# Antibody contacts on an acidic face of a GNAT acetyltransferase

A surface crowded with carboxylates is hard to bind, because burying them strips away water whose hydrogen bonds must be replaced. This site on a GNAT family acetyltransferase from Roseobacteraceae posed that problem, with an acidic helix beside strands of mixed charged and nonpolar character. Nothing was measured: all structures and effects on binding were predicted by a model.

Target: MLVYNPNLTEILPLFRGLHNFHVCLSPHVYHAEGTDAELLLHLQELRDEGAVIYAIDAGWGLVAYLLAYAEETSGDAFRRAASRMTIDHLYIAPTHRGRGLGHQLIAALEADMRAKGGSHWRVGQDATNVSATEFYVAVGARRRVLFLEKRLYPS

Starting antibody Fv: VH: QVQLEQSGAEVKKPGSSVKVSCKASGPPENYGPVSWVRQAPGQGLEWMGRIFPYRGVTNYAQKFQGRVTFTADKSTATSYMELRSLKSEDTAVYYCARYPREKNSRGLGVWGLGTTVTVSS VL: DIVMTQSPLSLPVIPGEPASISCRSSQSLLNLFGDTFLDWYLQKPGQSPQLLIYLASDRFSGVPDRFSGSGSGTDFTLTISRVEAEDVGVYYCLQSQRNTPWTFGGGTKLEIK

The predicted pose of the binder on its target:
């Protein structure tokens, strides 16, 4: 069942899972030392900044969520004005993957955006996260910007 | 109920720096994003920027970019504002302020009492 | 930066009468989800600012119901239905859009005639 803006304590186990995945994928960027209290306060800061959350409730707990925030840009001498959503988190519990839950979360976000006149959403991700890339392409996203990195010292 | 305790008044010379502290009291969940706002004598409120201690993010108003640094110490629930290269125009009361977590509101509902910084030539 | 313009600069009132304070932004404060990040604050003489209204129209806890906020987009109004002596001070609007530096209006001084 789709839930809008659930209690952050219900999100926390899923956020821990997402965080652990990022630590494994990019250990030079993420560390595993954050406590549950610190992660919860991190989520609270995102909520304070206006993040919205779509989640899927399996009846006994949440099994997936999408966290996003709205951006309004006014444009300038060479950029168009835009109204968009940036997806910051998307996570499906391992026990519930392959069941279309990610598509349901994206569809919920897109339905709200269509109703409110949003033009597009975007998401950033680690270049080595092939499965996330394949998912986003499957829902109709296209690559637009690449970030390249050169580290100056061995790690 | 929940209070932001600011450090005491300071008198500084032009060209020096000042570091104002803002300590949150109460449980750790009351320590969160802090905005810094100043008010020169007889003038209006001026937003200087904010810090998100748990995301590690700062936002500075453009006027202060390069002259101000916000820091936070999560272990003591204390935020700091350091303003460098002080000028007489920086004479003001400096406030810290935050959202009231216990009220589920989006405005700056909790304010410190202010720290007077006087820059005299 | 978003410029916030308040009017009037000074507002003398008689206790018991209504008062209105205007705030105009240089660009829309409406976001995709319909939230309007516009706050109203009162600074009483010798005190720190205190929050009255957030999200353009939501009254902060403990604020008397004689205070109300209205408006959308670029034009906002704080209304006091019956001014009391304790309402004297300087009123500020604040825009708190996510992607831009926050900016206060210049203030409106409410005084008892």
């Amino acid at each position: 069942m789709l839930v809008y803006n659930p209690n952050l304590t219900e999100i926390l186990p899923l956020f821990r899972g997402l965080h652990n995945f990022h630590v494994c994928l990019s250990p030079h960027v993420y560390h595993a030392e954050g406590t549950d209290a610190e992660l919860l306060l991190h989520l609270q800061e995102l909520r304070d900044e206006g993040a919205v959350i779509y989640a899927i409730d399996a009846g006994w707990g949440l099994v997936a969520y999408l966290l996003a925030y709205a951006e309004e840009t006014s444009g300038d001498a060479f950029r168009r004005a835009a109204s968009r959503m940036t997806i910051d988190h998307l996570y499906i519990a391992p026990t519930h993957r392959g069941r279309g839950l990610g598509h349901q979360l994206i569809a919920a976000l897109e339905a709200d955006m269509r109703a409110k006149g949003g033009s597009h959403w975007r998401v950033g991700q680690d270049a080595t996260n092939v499965s996330a890339t394949e998912f986003y392409v499957a829902v109709g996203a296209r690559r637009r910007v690449l970030f390249l990195e050169k580290r100056l010292y061995p790690s | 109920q929940v209070q932001l305790e600011q450090s005491g008044a300071e008198v500084k010379k032009p060209g020096s720096s000042v570091k104002v502290s803002c300590k949150a009291s109460g449980p750790p969940e009351n320590y969160g994003p802090v905005s810094w706002v100043r008010q020169a004598p007889g003038q209006g409120l001026e937003w200087m920027g904010r810090i998100f201690p748990y995301r590690g993010v700062t936002n500075y108003a453009q006027k202060f970019q390069g002259r101000v640094t916000f820091t936070a110490d999560k272990s003591t629930a204390t935020s700091y504002m350091e303003l460098r290269s002080l000028k007489s125009e920086d004479t003001a009361v400096y406030y810290c302020a935050r959202y009231p977590r216990e009220k589920n509101s989006r405005g700056l509902g909790v304010w410190g009492l202010g720290t007077t910084v006087t820059v005299s030539s | 930066d978003i410029v916030m313009t308040q009017s009037p600069l000074s507002l003398p009132v008689i206790p018991g009468e209504p008062a209105s304070i205007s705030c105009r932004s240089s660009q829309s404060l409406l976001n995709l989800f319909g939230d309007t990040f516009l706050d109203w604050y009162l600074q009483k003489p010798g005190q720190s600012p205190q929050l009255l209204i957030y999200l353009a129209s939501d009254r902060f806890s403990g604020v008397p119901d004689r205070f109300s906020g209205s408006g959308s987009g670029t034009d906002f109004t704080l209304t006091i239905s019956r001014v009391e002596a304790e309402d004297v001070g300087v009123y500020y609007c604040l825009q708190s859009q996510r992607n831009t530096p926050w900016t206060f209006g210049g203030g409106t001084k409410l005084e008892i005639k």

Numbering is sequential along each chain. Binder residues carry HC (heavy chain) or LC (light chain), and unprefixed residues belong to the target. The starting design was the first running best.

## The acidic helix and the M85 patch

The first candidate combined HC Y54Q and LC L32Q. The tyrosine, in CDR-H2, had lain against E38, L41 and E45, and the leucine, in CDR-L1, against M85, K116 and G118. The pair was predicted to be harmless but was not kept. In a shifted pose, HC Q54 still met the helix, while LC Q32 touched only K116.

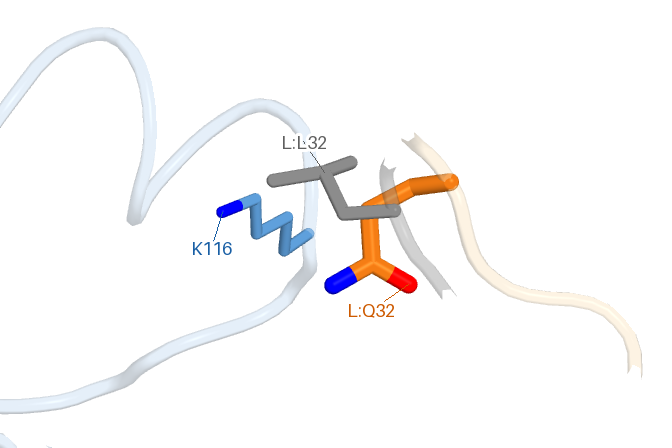
LC L32Q near K116, with the old binder laid onto the new pose (old side chain gray, new orange, target blue). Throughout, dashed lines are the polar contacts of just the one model drawn; the text goes by what most predictions agree on, which may be fewer bonds.

HC P33A and HC Y54T replaced two residues resting on E45. The ranking hardly moved, and neither was retained. The alanine lost its contact, but the threonine hydrogen-bonded to E45, perhaps compensating for the missing ring.

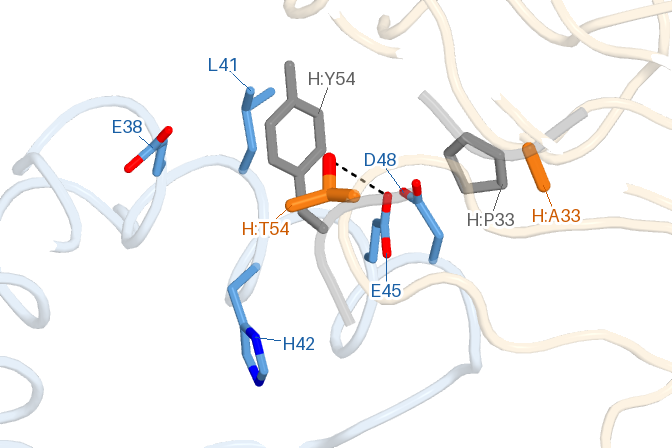
HC Y54T and HC P33A with E38, L41, H42, E45 and D48.

HC Y54A removed that ring from the helix, alongside HC R101K, at a salt bridge to D48, and LC L30I, at a glancing contact with E72. This candidate ranked far worse, and the model could not place it reliably. Lost packing or a changed salt bridge could have been responsible.

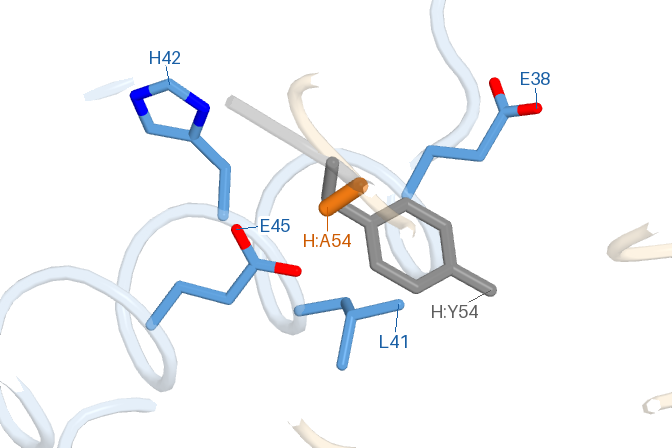
HC Y54A with E38, L41, H42 and E45.

HC R55E came with LC L32I at the M85 patch. The arginine had lain along H42, E45 and L46 and paired with E49. By the model, binding became far less likely, with no dependable pose. Replacing a cation with a carboxylate probably introduced repulsion from the helix.

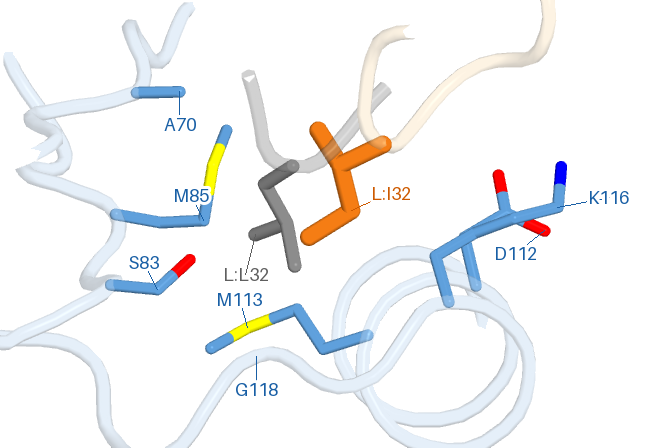
LC L32I among A70, M85, K116 and G118.

The same arginine was replaced in HC R55N, together with LC L32Q and HC Y99R, whose tyrosine had touched D48. The result was far inferior by the score and had no settled pose. Since LC L32Q had been tolerated in the first candidate, suspicion fell on the HC substitutions.

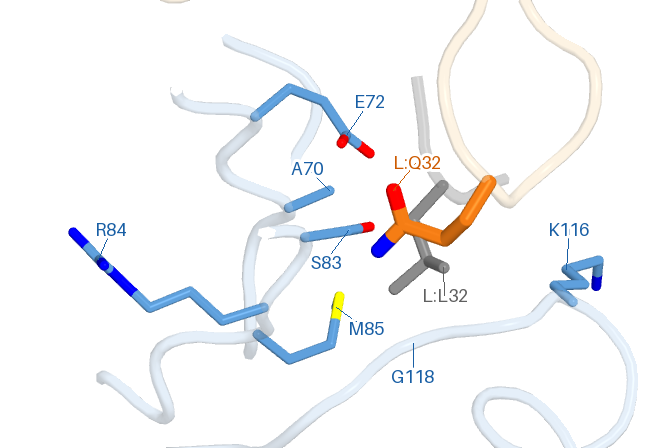
LC L32Q, laid onto the earlier design's pose, near E72, M85 and K116.

LC L32F and LC F33E altered neighbors that shared M85; the original phenylalanine also covered V52 and A70. The candidate ranked about level and was not adopted. LC E33 met only G50, while LC F32 reached V52, M85, D112, M113 and K116. The new ring may have taken over the old ring's nonpolar contacts.

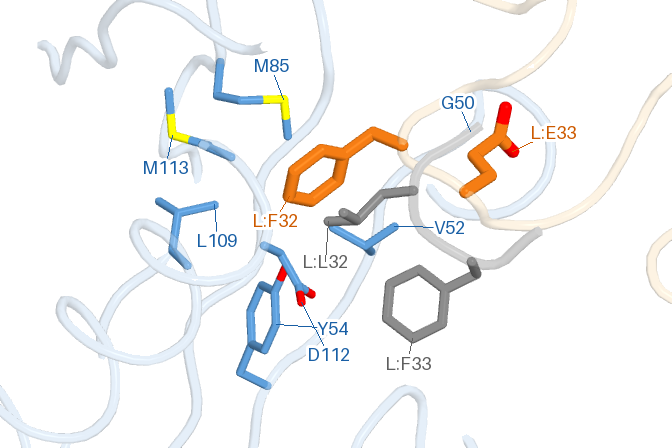
LC L32F and LC F33E near G50, V52, M85 and M113, with the old binder laid onto the new pose.

## D48, E49 and the flanking contacts

HC R106I and LC R98G removed two arginines. The former had hydrogen-bonded to the D48 backbone, and the latter had formed salt bridges with E49 and E71. The pair was predicted to be harmful, leaving the pose uncertain. Neither replacement offered a polar side chain, a plausible cause.

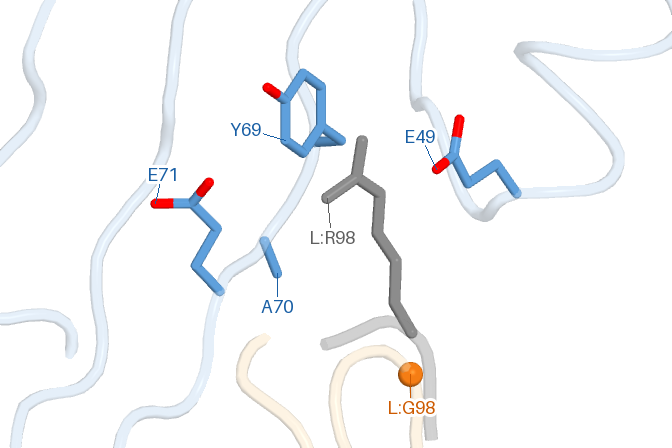
LC R98G with E49, Y69, A70 and E71.

HC P28I changed a proline that grazed L41, while LC L32R changed the leucine beside K116. This candidate ranked far worse and lacked a trustworthy pose. An arginine near that lysine may have been repelled, although losing the proline could also have reshaped CDR-H1.

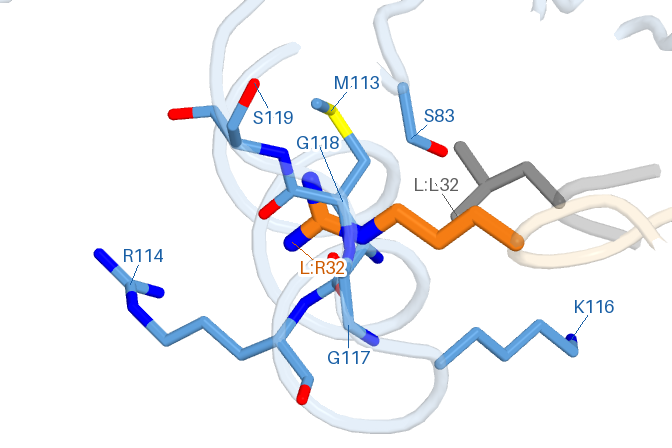
LC L32R, laid onto the earlier design's pose, near M113, R114, K116 and G118.

HC R50F and HC R101K altered salt-bridge partners of E49 and D48, respectively. They were predicted to destabilize the complex greatly, and no clear arrangement emerged. Phenylalanine cannot pair with a carboxylate, and lysine lacks arginine's forked hydrogen-bonding group, so either could have contributed.

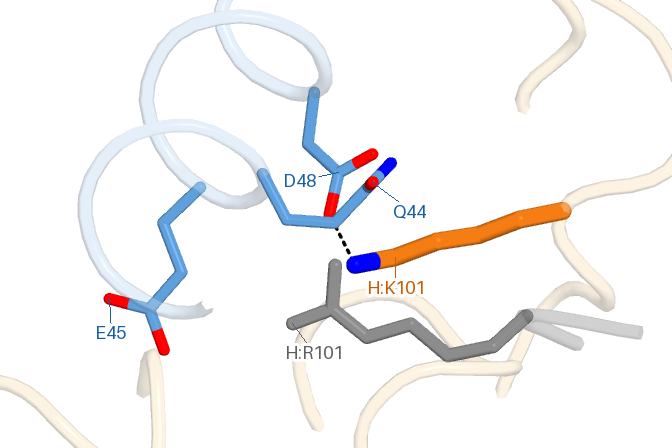
HC R101K with Q44, E45 and D48.

HC R101D reversed the charge facing D48, and LC L32V shortened the side chain on M85. The model judged this candidate far less likely to bind and gave it no firm placement. Repulsion between the aspartates was a likely reason, though the valine's share was unknown.

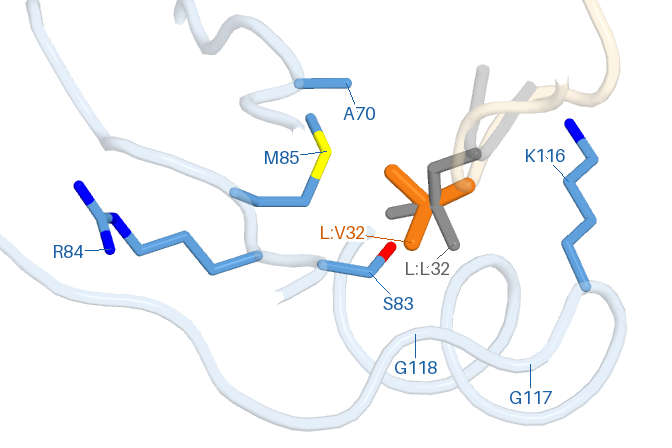
LC L32V among R84, M85, K116 and G118.

HC Y99Q replaced the ring on D48, and LC R98K the arginine between E49 and E71. The effect was neutral by the score, so the running best stood. The glutamine only brushed D48 and the lysine held no steady contact, suggesting that neither original side chain was essential. A new salt bridge from HC R55 to E45 may have compensated.

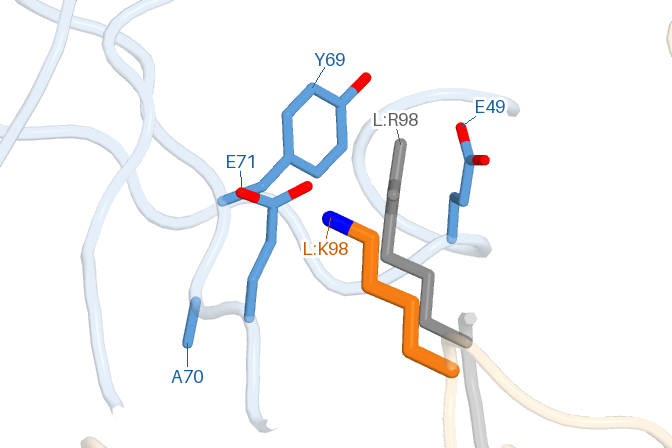
LC R98K with E49, Y69, A70 and E71.

HC E29V changed a marginal contact with L41. It came with LC L32P, where the leucine had made a backbone hydrogen bond with E72. The candidate ranked worse, with its pose unresolved. Proline restricts the backbone and lacks an amide hydrogen, which may have disturbed CDR-L1.

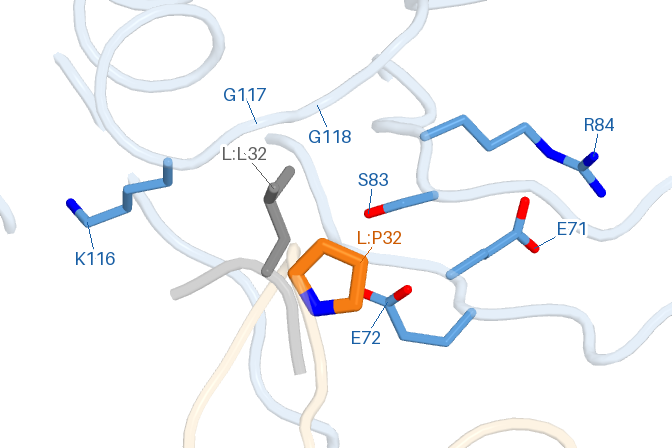
LC L32P, laid onto the earlier design's pose, near E71, E72, R84 and K116.

## The E72 strand and the helix rim

HC P33A, at the proline on E45, was joined by HC P100D and LC Q97R, at positions without steady target contacts. This candidate was superior by the score and became the running best. LC R97 lay against E72 and hydrogen-bonded to its backbone, and LC Q27 gained a hydrogen bond to S74. Salt bridges from HC R55 to E49 and LC R98 to E71 disappeared. A cation beside the acidic strand plausibly helped, but its effect was not isolated.

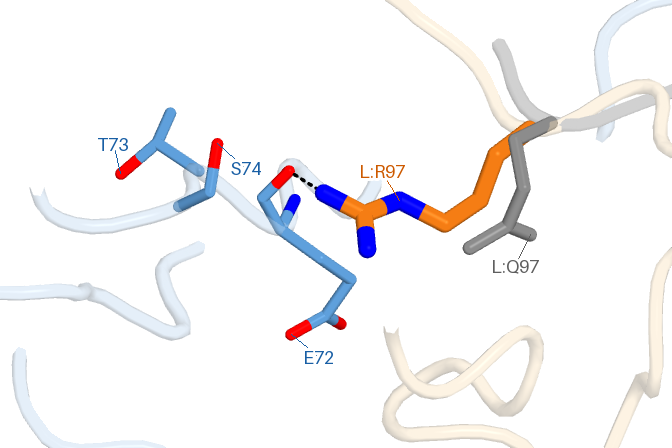
LC Q97R with E72, T73 and S74.

On that background, HC F52L and LC F33A removed one ring from E45 and E49 and another from V52, A70, M85 and K116. The pair was predicted to be helpful and was carried forward. HC L52 kept only E49, and LC A33 merely skimmed its patch. LC N99 took over the hydrogen bond to the E72 backbone from LC R97. Less bulk may have let the loops settle, but the contacts did not clearly explain the gain.

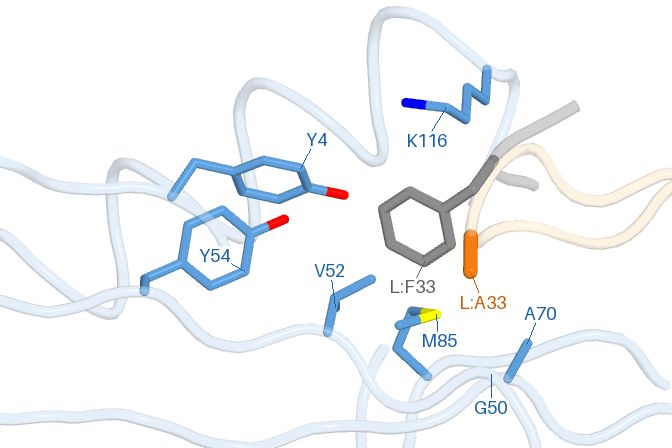
LC F33A among V52, A70, M85 and K116.

HC E29F replaced the glutamate near L41, and HC R106L the arginine bonded to the D48 backbone. The candidate ranked far worse than the running best and was dropped. HC F29 found no steady partner, HC L106 touched D48 without a hydrogen bond, and LC N99 lost its bond to E72. As with HC R106I, a missing hydrogen-bond donor may have mattered.

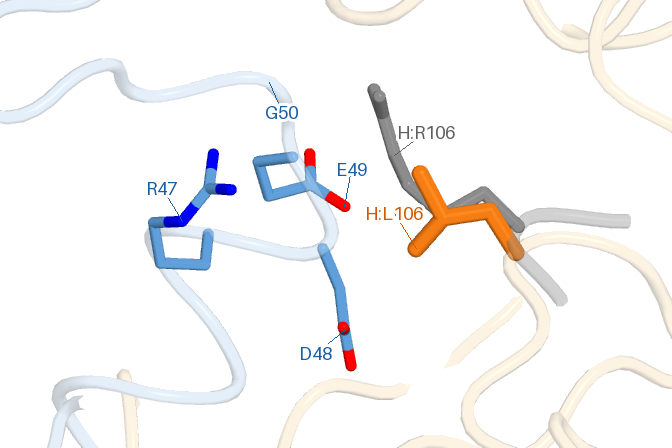
HC R106L with R47, D48, E49 and G50.

HC V34A trimmed a residue with no steady target contact, while HC L52F restored the ring where leucine had touched E49. Together they were predicted to stabilize the complex, and both were kept. HC F52 regained E45, HC P28 settled against L41, and HC R101 added a hydrogen bond to Q44. The ring may have improved packing while the alanine let CDR-H1 adjust.

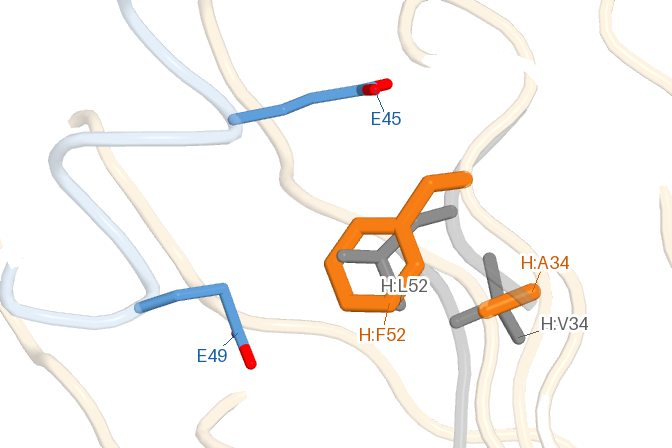
HC L52F and HC V34A with E45 and E49.

## The whole interface

That last candidate was the best overall, carrying HC P33A, HC V34A, HC P100D, LC F33A and LC Q97R. It ranked far better than the start, with moderate confidence in its predicted interface.

Final design: VH: QVQLEQSGAEVKKPGSSVKVSCKASGPPENYGAASWVRQAPGQGLEWMGRIFPYRGVTNYAQKFQGRVTFTADKSTATSYMELRSLKSEDTAVYYCARYDREKNSRGLGVWGLGTTVTVSS VL: DIVMTQSPLSLPVIPGEPASISCRSSQSLLNLAGDTFLDWYLQKPGQSPQLLIYLASDRFSGVPDRFSGSGSGTDFTLTISRVEAEDVGVYYCLQSRRNTPWTFGGGTKLEIK

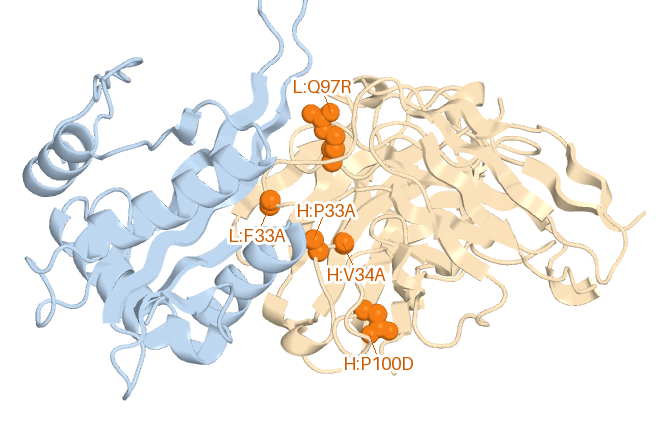
The final complex, with the target pale blue, the binder pale orange and side chains that differ from the start as orange spheres.

The predictions favored arginines facing the acidic helix: HC R50 at E49, HC R55 along H42 to L46, and HC R101 and HC R106 at D48. Aromatic HC F52 and HC Y54 supplied packing, although some smaller replacements were tolerated. Across the strands, the favored design combined nonpolar LC L32 on M85, small LC A33 beside it, and cationic LC R97 and polar LC N99 at E72.

The model disfavored candidates with acids at HC 55 or HC 101, lysine at HC 101, nonpolar residues at HC 50 or HC 106, or arginine or proline at LC 32. Because substitutions always came in groups, each single-position preference remained an inference.